Side-chain swaps in a nanobody against a cyclic-phosphate processing receiver domain

The target, from a cyclic-phosphate processing Receiver domain-containing protein of Actinomycetes: MTPPKIVLVDDLRSFTDGTVAEIARTSAAGVQLLTTLGAGRIDELWLDHDLGGDDTIWPVVAVLEEAAFTGNPLTIGVVHIHSANPPGAARISQALTRWGYTVRVVSGSPRVGYLADNPPSA

The starting binder, a 117-residue nanobody (VHH): QVQLVESGGGLVQSGDSLRLSCTASGRTSIGYAMGWYRQAPGKRRELVADIGTLGNTKYADSVKGRFTISRDNTKDTVYLQMNSLKPEDTAVYYCNAYIFDRSEHYWGKGTQVTVSS

Co-folded model of the target and the binder:
């Protein structure tokens, strides 16, 4: 059994339940991470809309959309939209669902939170 | 609200090469592709090649290995290098821009490519 491949794109939060994941803290890092993973399987992709300052998840969403457009969508078990921005979350969910990805909007998940060494920004 | 300007068409002989270009202006989104479709007389418009802003490409089977699409994101310009041209490649070539999250197409006016035997 291969352990699940889990990716989190979130500027501040981490898994607090012991889940091992690849983490990106900016949209640029998220794009690079997904590009590096290539056509490999991702079991869970966790996305936050707001990534600090003016940075948002939309460059990462574009990776998924472009891949699907060219006929080679990323193989993702489920995309979790983990965001405190309801209009942003709805836009992402609608876009990715249109391209055939399995998407769940997640509010207040107990699996993801702040760790002492990466506290929320002021 | 995207405008597309094509150039580079013409009359060439079988086996020759030709390079098309297309420049986009106006408002684009983060996620979009540009590319080329073609329409020969009496036929439906068909995909030739697309390229996204991340460099992912899609080609029609009939042109793989002979045509190469590329883009210059600093100029919002895509290029189609067409090598080993055949009479079957004769068509009007249309530039296309496709906005992923709105499923919207924008089209150029087209440029004629004619390949004589």

The site on the target is helical. It offers small nonpolar side chains (Ala28, Val31, Pro59, Ala62, Val63, Ala67), aromatic rings (Trp58, Phe69, Trp99), polar groups (Gln32, Thr35, Thr70) and charges (Glu65, Glu66, Arg98). Numbering is sequential along each chain, with no antibody scheme. Every structure and effect here is computed, by building and comparing modelled interfaces, and none is measured.

At the start, the binder's CDR2 hydrogen-bonds to target Glu66 through Thr53, Leu54 and Asn56. Binder Ala33, Asp50, Tyr98 and Phe100 gather around target Phe69, and Ile30 in CDR1 rests on target Pro59. All swaps are in the binder. Each variant is made from and compared with the reference, the best design so far.

With T53Y in CDR2, predicted affinity falls sharply. Thr53 makes a backbone hydrogen bond to target Glu66, whereas the tyrosine variant cannot be placed reliably on the target. The larger ring may be hard to fit into this arrangement, but there are no trustworthy new contacts to check that against.

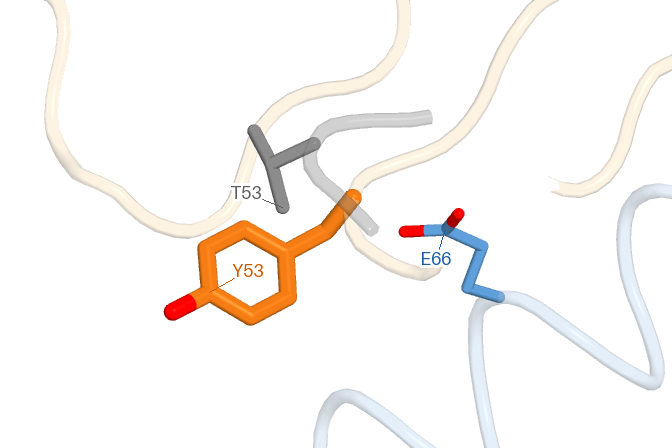
T53Y laid onto the reference pose near target Glu66, with the old side chain in gray, the new one in orange and target residues in blue. Throughout, dashed lines are the polar contacts of just the one model drawn; the description keeps to bonds found in a majority of the models.

Next door, L54R makes the modelled interaction much weaker. Leu54 lies against target Val63 and Glu66 and has a backbone hydrogen bond to the latter. With arginine, no dependable pose emerges. A nearby glutamate can make a positive charge look attractive, but this spot probably needs nonpolar packing more.

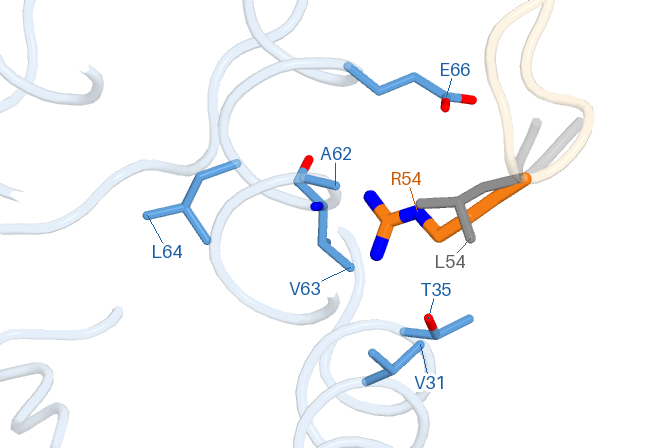
L54R laid onto the reference pose, with target Val31, Ala62, Val63 and Glu66.

N56R, also in CDR2, is disfavored by the calculation. Asn56 hydrogen-bonds to target Glu66 through both backbone and side chain, and touches target Thr70. The arginine variant's placement is uncertain, perhaps because the long side chain cannot reproduce the short amide's bonding geometry in this pose.

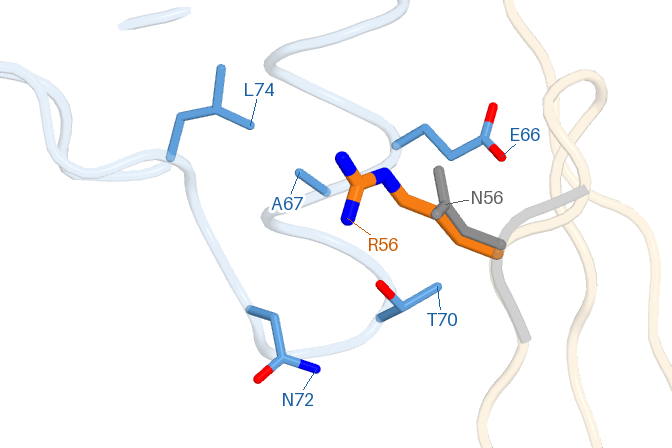
N56R beside target Glu66, Ala67 and Thr70.

Combining G31M in CDR1 with D50Y and K58V in CDR2 decreases predicted affinity greatly. In the reference, these positions respectively graze target Ala62, lean on Phe69 and lean on Thr70. The variant has no clear binding mode, and the blame cannot be divided among its swaps.

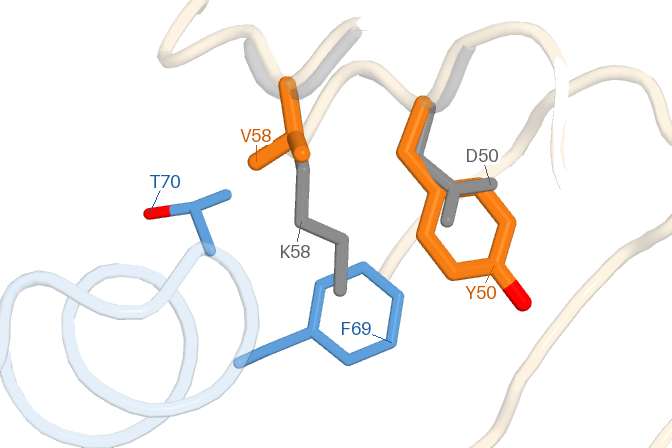
K58V and D50Y laid onto the reference pose, with target Phe69 and Thr70.

Under A33E, L54P and Y98K, one swap in each CDR, the modelled interface deteriorates badly. Ala33 and Tyr98 contact target Phe69, with Tyr98 also reaching Trp99, while Leu54 covers target Val63. No reliable pose remains. Charges beside aromatic rings and a proline restricting the CDR2 backbone are both plausible causes.

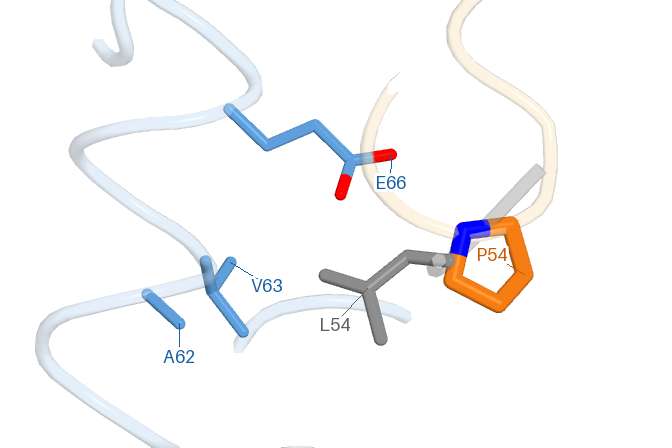
L54P laid onto the reference pose, with target Ala62, Val63 and Glu66.

With S29F, T53Y and S103T, again one in each CDR, predicted affinity rises sharply, and this variant becomes the reference. The binder shifts on the target. Tyr53 keeps the backbone bond to target Glu66 and adds packing against Val31 and Val63. Binder Ile30 moves from target Pro59 to Ala28, Val31 and Gln32, while binder Ala33 and Asp50 leave target Phe69.

Neither serine nor phenylalanine at binder position 29 holds a lasting contact, and Thr103 loses the serine's faint touch on target Arg98. The new tyrosine packing is a tempting explanation, but T53Y alone is strongly disfavored, so the gain belongs to the combination. The contacts do not reveal how the other swaps contribute.

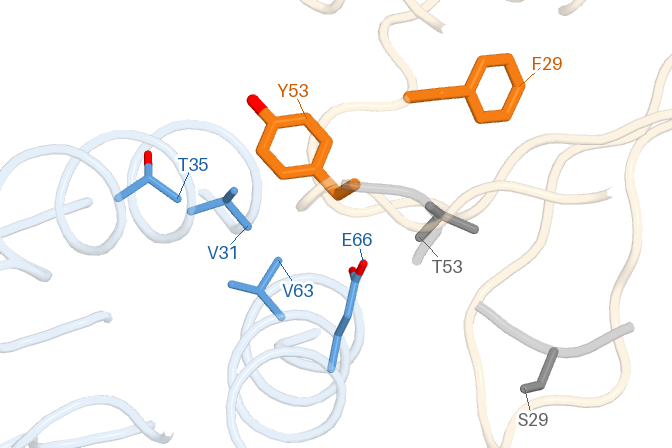
T53Y and S29F, with target Val31, Thr35, Val63 and Glu66.

I99R in CDR3 is strongly disfavored by the calculation. Ile99 sits against target Trp58, Pro59 and Ala62, and arginine trades that for a salt bridge to target Glu65. Other contacts rearrange, with binder Gly55 and Asn56 losing backbone bonds to target Glu66. An ion pair apparently does not compensate for uncovering the nonpolar patch.

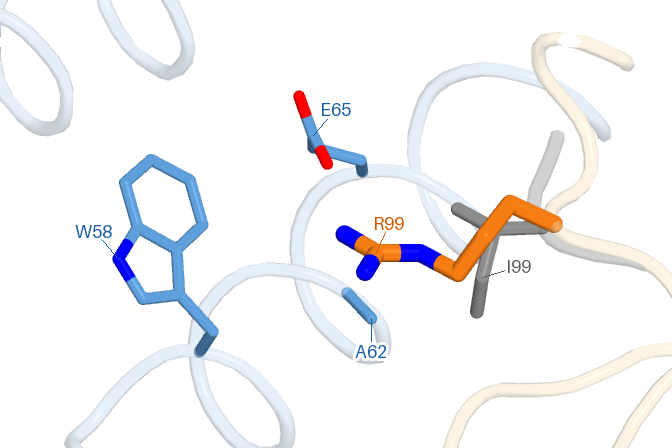
I99R with the earlier binder laid onto the new pose, near target Trp58, Ala62 and Glu65.

The modelled interaction gets weaker with N56G. In this reference, Asn56 contacts target Glu66, Phe69 and Thr70 and makes a backbone bond to Glu66, whereas glycine only brushes that glutamate. Removing the side chain probably costs packing and may loosen the loop.

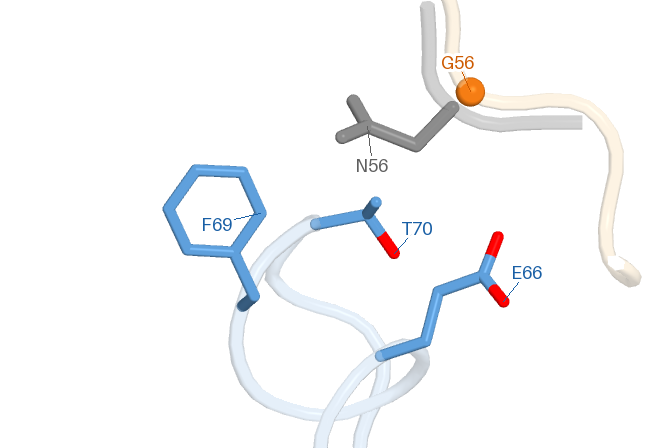
N56G beside target Glu66, Phe69 and Thr70.

G31N brings a large decrease in predicted affinity. Gly31 lies just within reach of target Val31, Pro59, Ala62 and Val63. Asparagine makes firmer contact with Ala62, but binder Tyr53 loses target Val31 and binder Leu54 loses target Ala67. This suggests that a side chain here pushes the neighboring loop out of place.

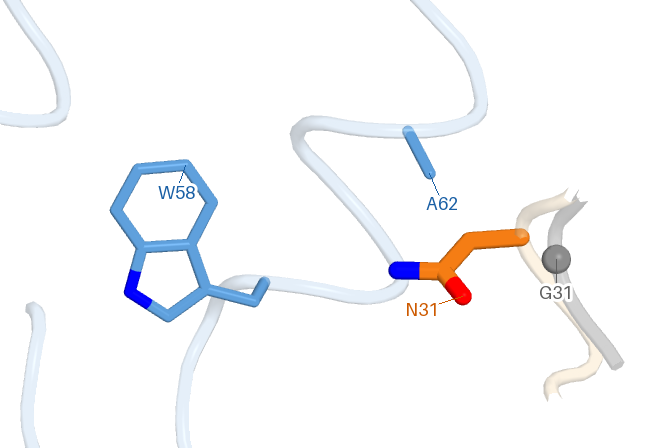
G31N with the earlier binder laid onto the new pose, near target Trp58 and Ala62.

G31D, at the same position, also makes the modelled interaction far weaker. Glycine's close approach gives way to a complex with no well-defined pose. Aspartate would bring both bulk and a charge to a nonpolar surface, where shedding its water is likely to be costly.

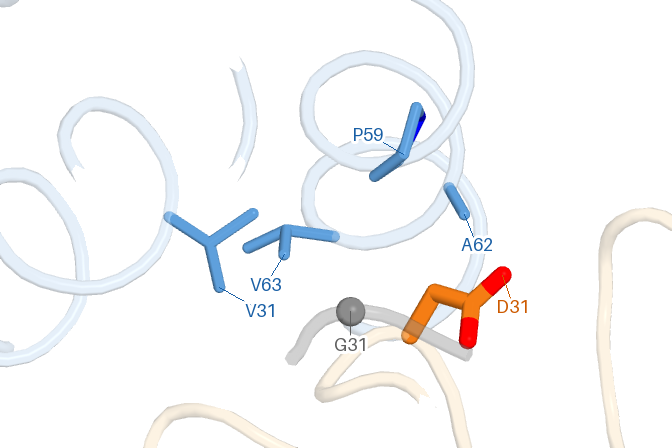
G31D among target Val31, Pro59, Ala62 and Val63.

With I99L, the modelled interface improves, and the swap is carried into the reference. Leucine covers target Trp58, Pro59 and Ala62 just as isoleucine does. Its neighbor Phe100 gains contact with target Ala62, Glu66 and Phe69, although binder Gly55 and Asn56 lose their backbone bonds to Glu66. Moving the side-chain branch away from the backbone may let CDR3 settle more snugly.

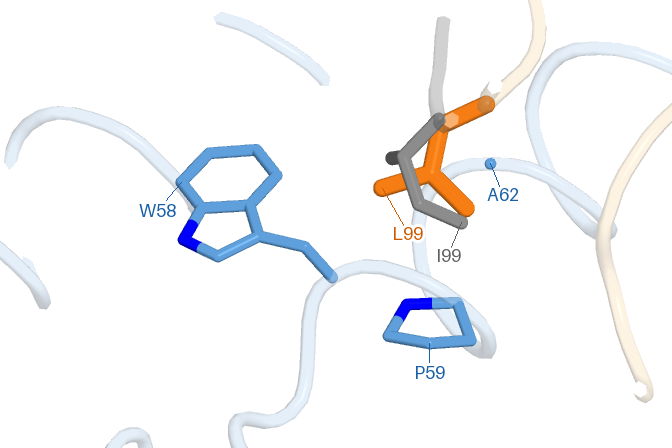
I99L beside target Trp58, Pro59 and Ala62.

Y32L, Y53R and L99A together make predicted affinity fall steeply. Tyr32 in CDR1 rests on target Pro59, Tyr53 now spans target Val31, Thr35 and Val63, and Leu99 covers the patch at target Trp58. The variant cannot be positioned with confidence, plausibly because all three loops give up packing at once.

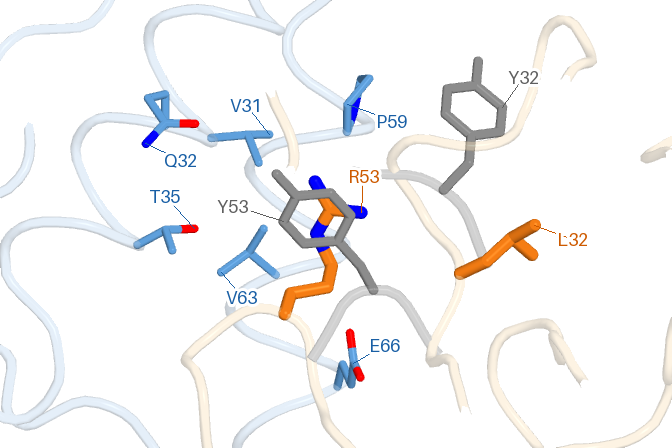
Y53R and Y32L, with target Val31, Thr35, Pro59 and Val63.

The calculation strongly disfavors the combination of T28L, G31L and L99V. Binder position 28 only skims target Ala28 before and after. Leu31 gains packing on target Ala28 and Pro59, but Val99 keeps just a light touch on target Ala62. Binder Tyr53 leaves target Val31, and binder Leu54 loses its hold on target Glu66. Crowding at 31 and shorter reach at 99 could each contribute.

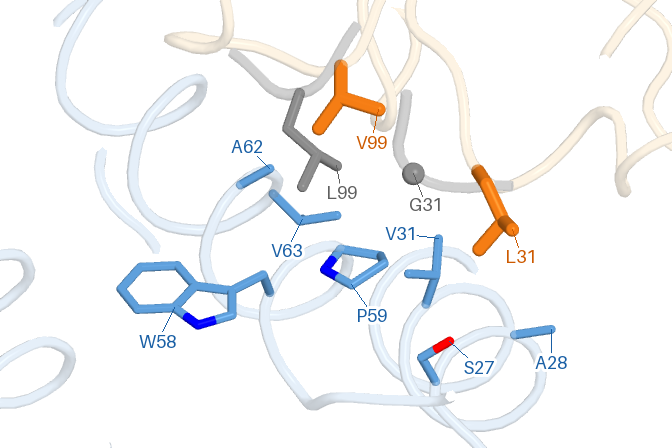
G31L and L99V, with target Ala28, Trp58, Pro59 and Ala62.

N56R with E104P and H105R leaves predicted affinity about the same, so the reference stays. Asn56 by now contacts only target Thr70; arginine keeps that and adds target Phe69 and a backbone bond to Glu66. CDR3 positions 104 and 105 make no persistent contact in either design. Extra contacts thus bring no net gain here. Arginine may be better tolerated than in the starting design because the asparagine's hydrogen bonds are already gone, though the accompanying swaps cloud that comparison.

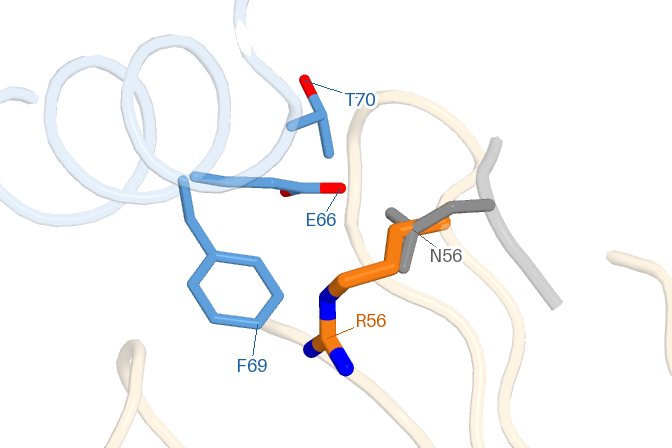
N56R beside target Glu66, Phe69 and Thr70.

Y53L makes the modelled interface deteriorate severely. Tyrosine reaches target Val31, Thr35 and Val63 and makes a backbone bond to Glu66, while leucine retains only Val31. Hydrophobic character alone seems insufficient in this pose, where the ring's length and breadth probably matter.

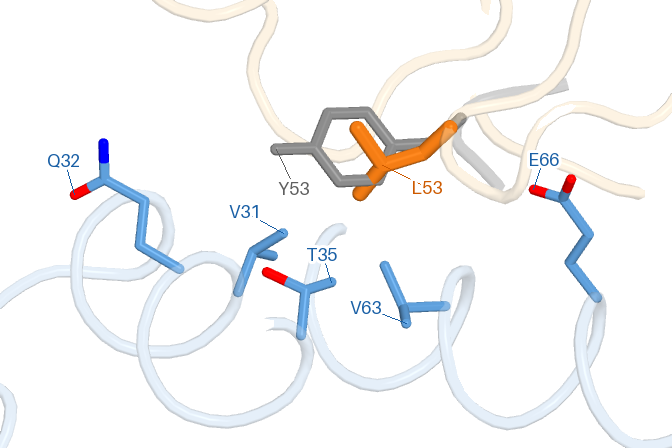
Y53L with target Val31, Thr35, Val63 and Glu66.

Predicted affinity decreases with I30N in CDR1. Both side chains lie against target Ala28 and Val31, so the contact partners do not explain the change. A polar amide is presumably a poorer match for those nonpolar groups.

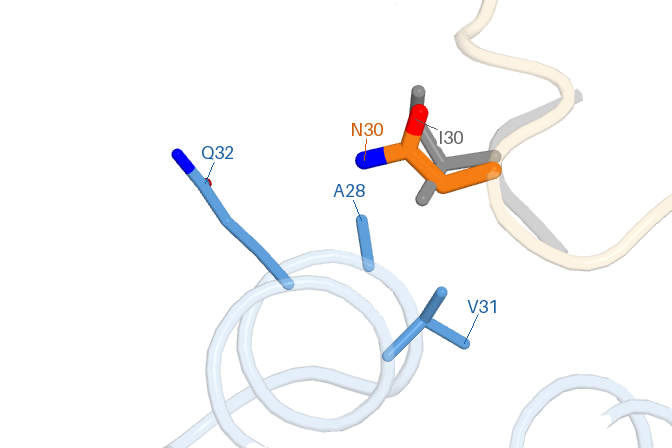
I30N beside target Ala28, Val31 and Gln32.

After L99S, the modelled interaction is much weaker. Leucine's contacts with target Trp58, Pro59 and Ala62 give way to an uncertain pose. Serine is likely too small and polar for this patch, a reading consistent with the variants carrying alanine, valine or arginine here.

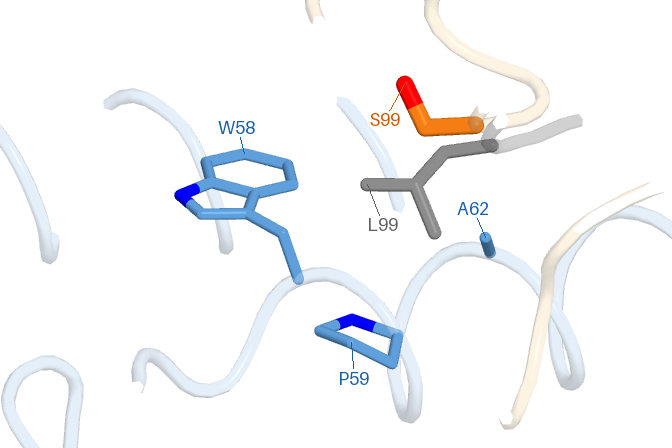
L99S laid onto the reference pose, with target Trp58, Pro59 and Ala62.

G31P lowers predicted affinity by a wide margin. Proline presses on target Pro59 and Val63, which glycine only grazes, and the binder shifts. Binder Phe29 takes over target Ala28 and Val31 from binder Ile30, and binder Leu99 loses target Trp58. Every variant that replaces Gly31 is disfavored, suggesting a need for its small size, its backbone freedom or both.

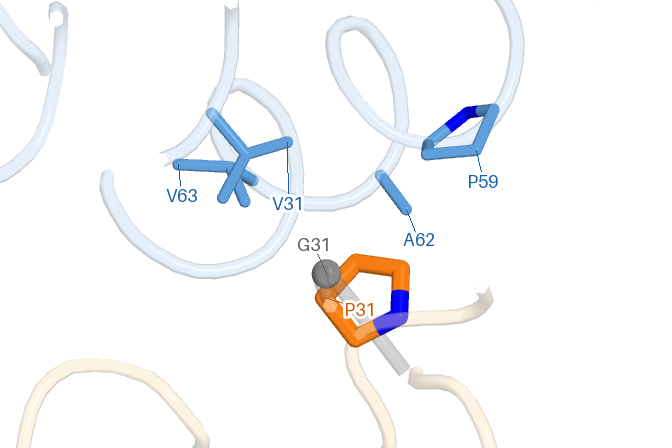
G31P among target Val31, Pro59, Ala62 and Val63.

L54D is heavily disfavored by the calculation. Leu54 fits against target Val63, Glu66 and Ala67 and keeps its backbone bond to Glu66, whereas the aspartate variant finds no convincing placement. Lost nonpolar packing would account for both this result and L54R, and repulsion from the glutamate may add to it here.

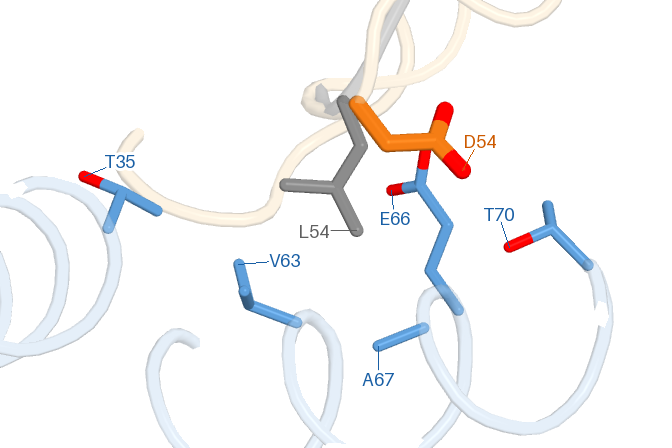
L54D laid onto the reference pose, with target Val63, Glu66 and Ala67.

The best design overall carries S29F, T53Y, I99L and S103T. Its interface is modelled with confidence, and its predicted affinity is far above that of the start.

Its sequence: QVQLVESGGGLVQSGDSLRLSCTASGRTFIGYAMGWYRQAPGKRRELVADIGYLGNTKYADSVKGRFTISRDNTKDTVYLQMNSLKPEDTAVYYCNAYLFDRTEHYWGKGTQVTVSS

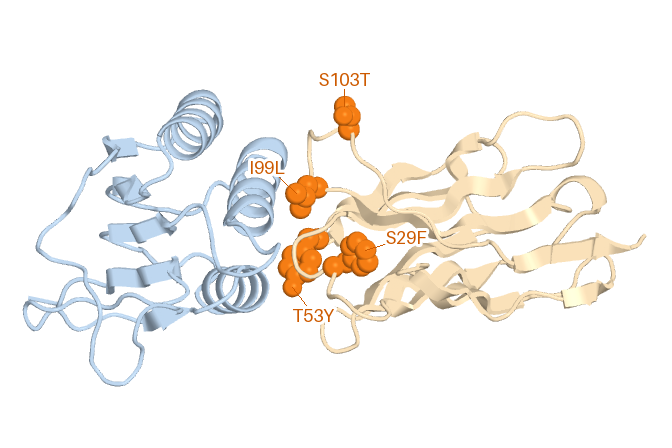
The whole final complex, with the target in pale blue, the binder in pale orange and the side chains that differ from the start as orange spheres.

Against this target, the predictions favor close nonpolar packing from all three loops. In CDR1, that means hydrophobic Ile30 on target Ala28 and Val31, and glycine at 31, with Tyr32 resting on target Pro59. In CDR2, it means aromatic Tyr53 across target Val31, Thr35 and Val63, and nonpolar Leu54 on target Val63 and Ala67, both with backbone bonds to target Glu66. The tyrosine's benefit appears only in the company of S29F and S103T. Binder position 56, beside target Thr70, seems more flexible in this pose, though glycine is disfavored.

In CDR3, the predictions prefer leucine at 99 on target Trp58, Pro59 and Ala62, with aromatic Phe100 alongside reaching target Phe69. Binder Asp101 and Arg102 form salt bridges to target Arg98 and Glu65 respectively, although Asp101 also lies near the like charge of Glu65, and no swap tests positions 100 to 102. The changes to avoid, by these predictions, are replacing glycine at 31, a charge at 54, a polar group at 30, leucine in place of the ring at 53, and a small or charged residue at 99, even one that offers a new salt bridge.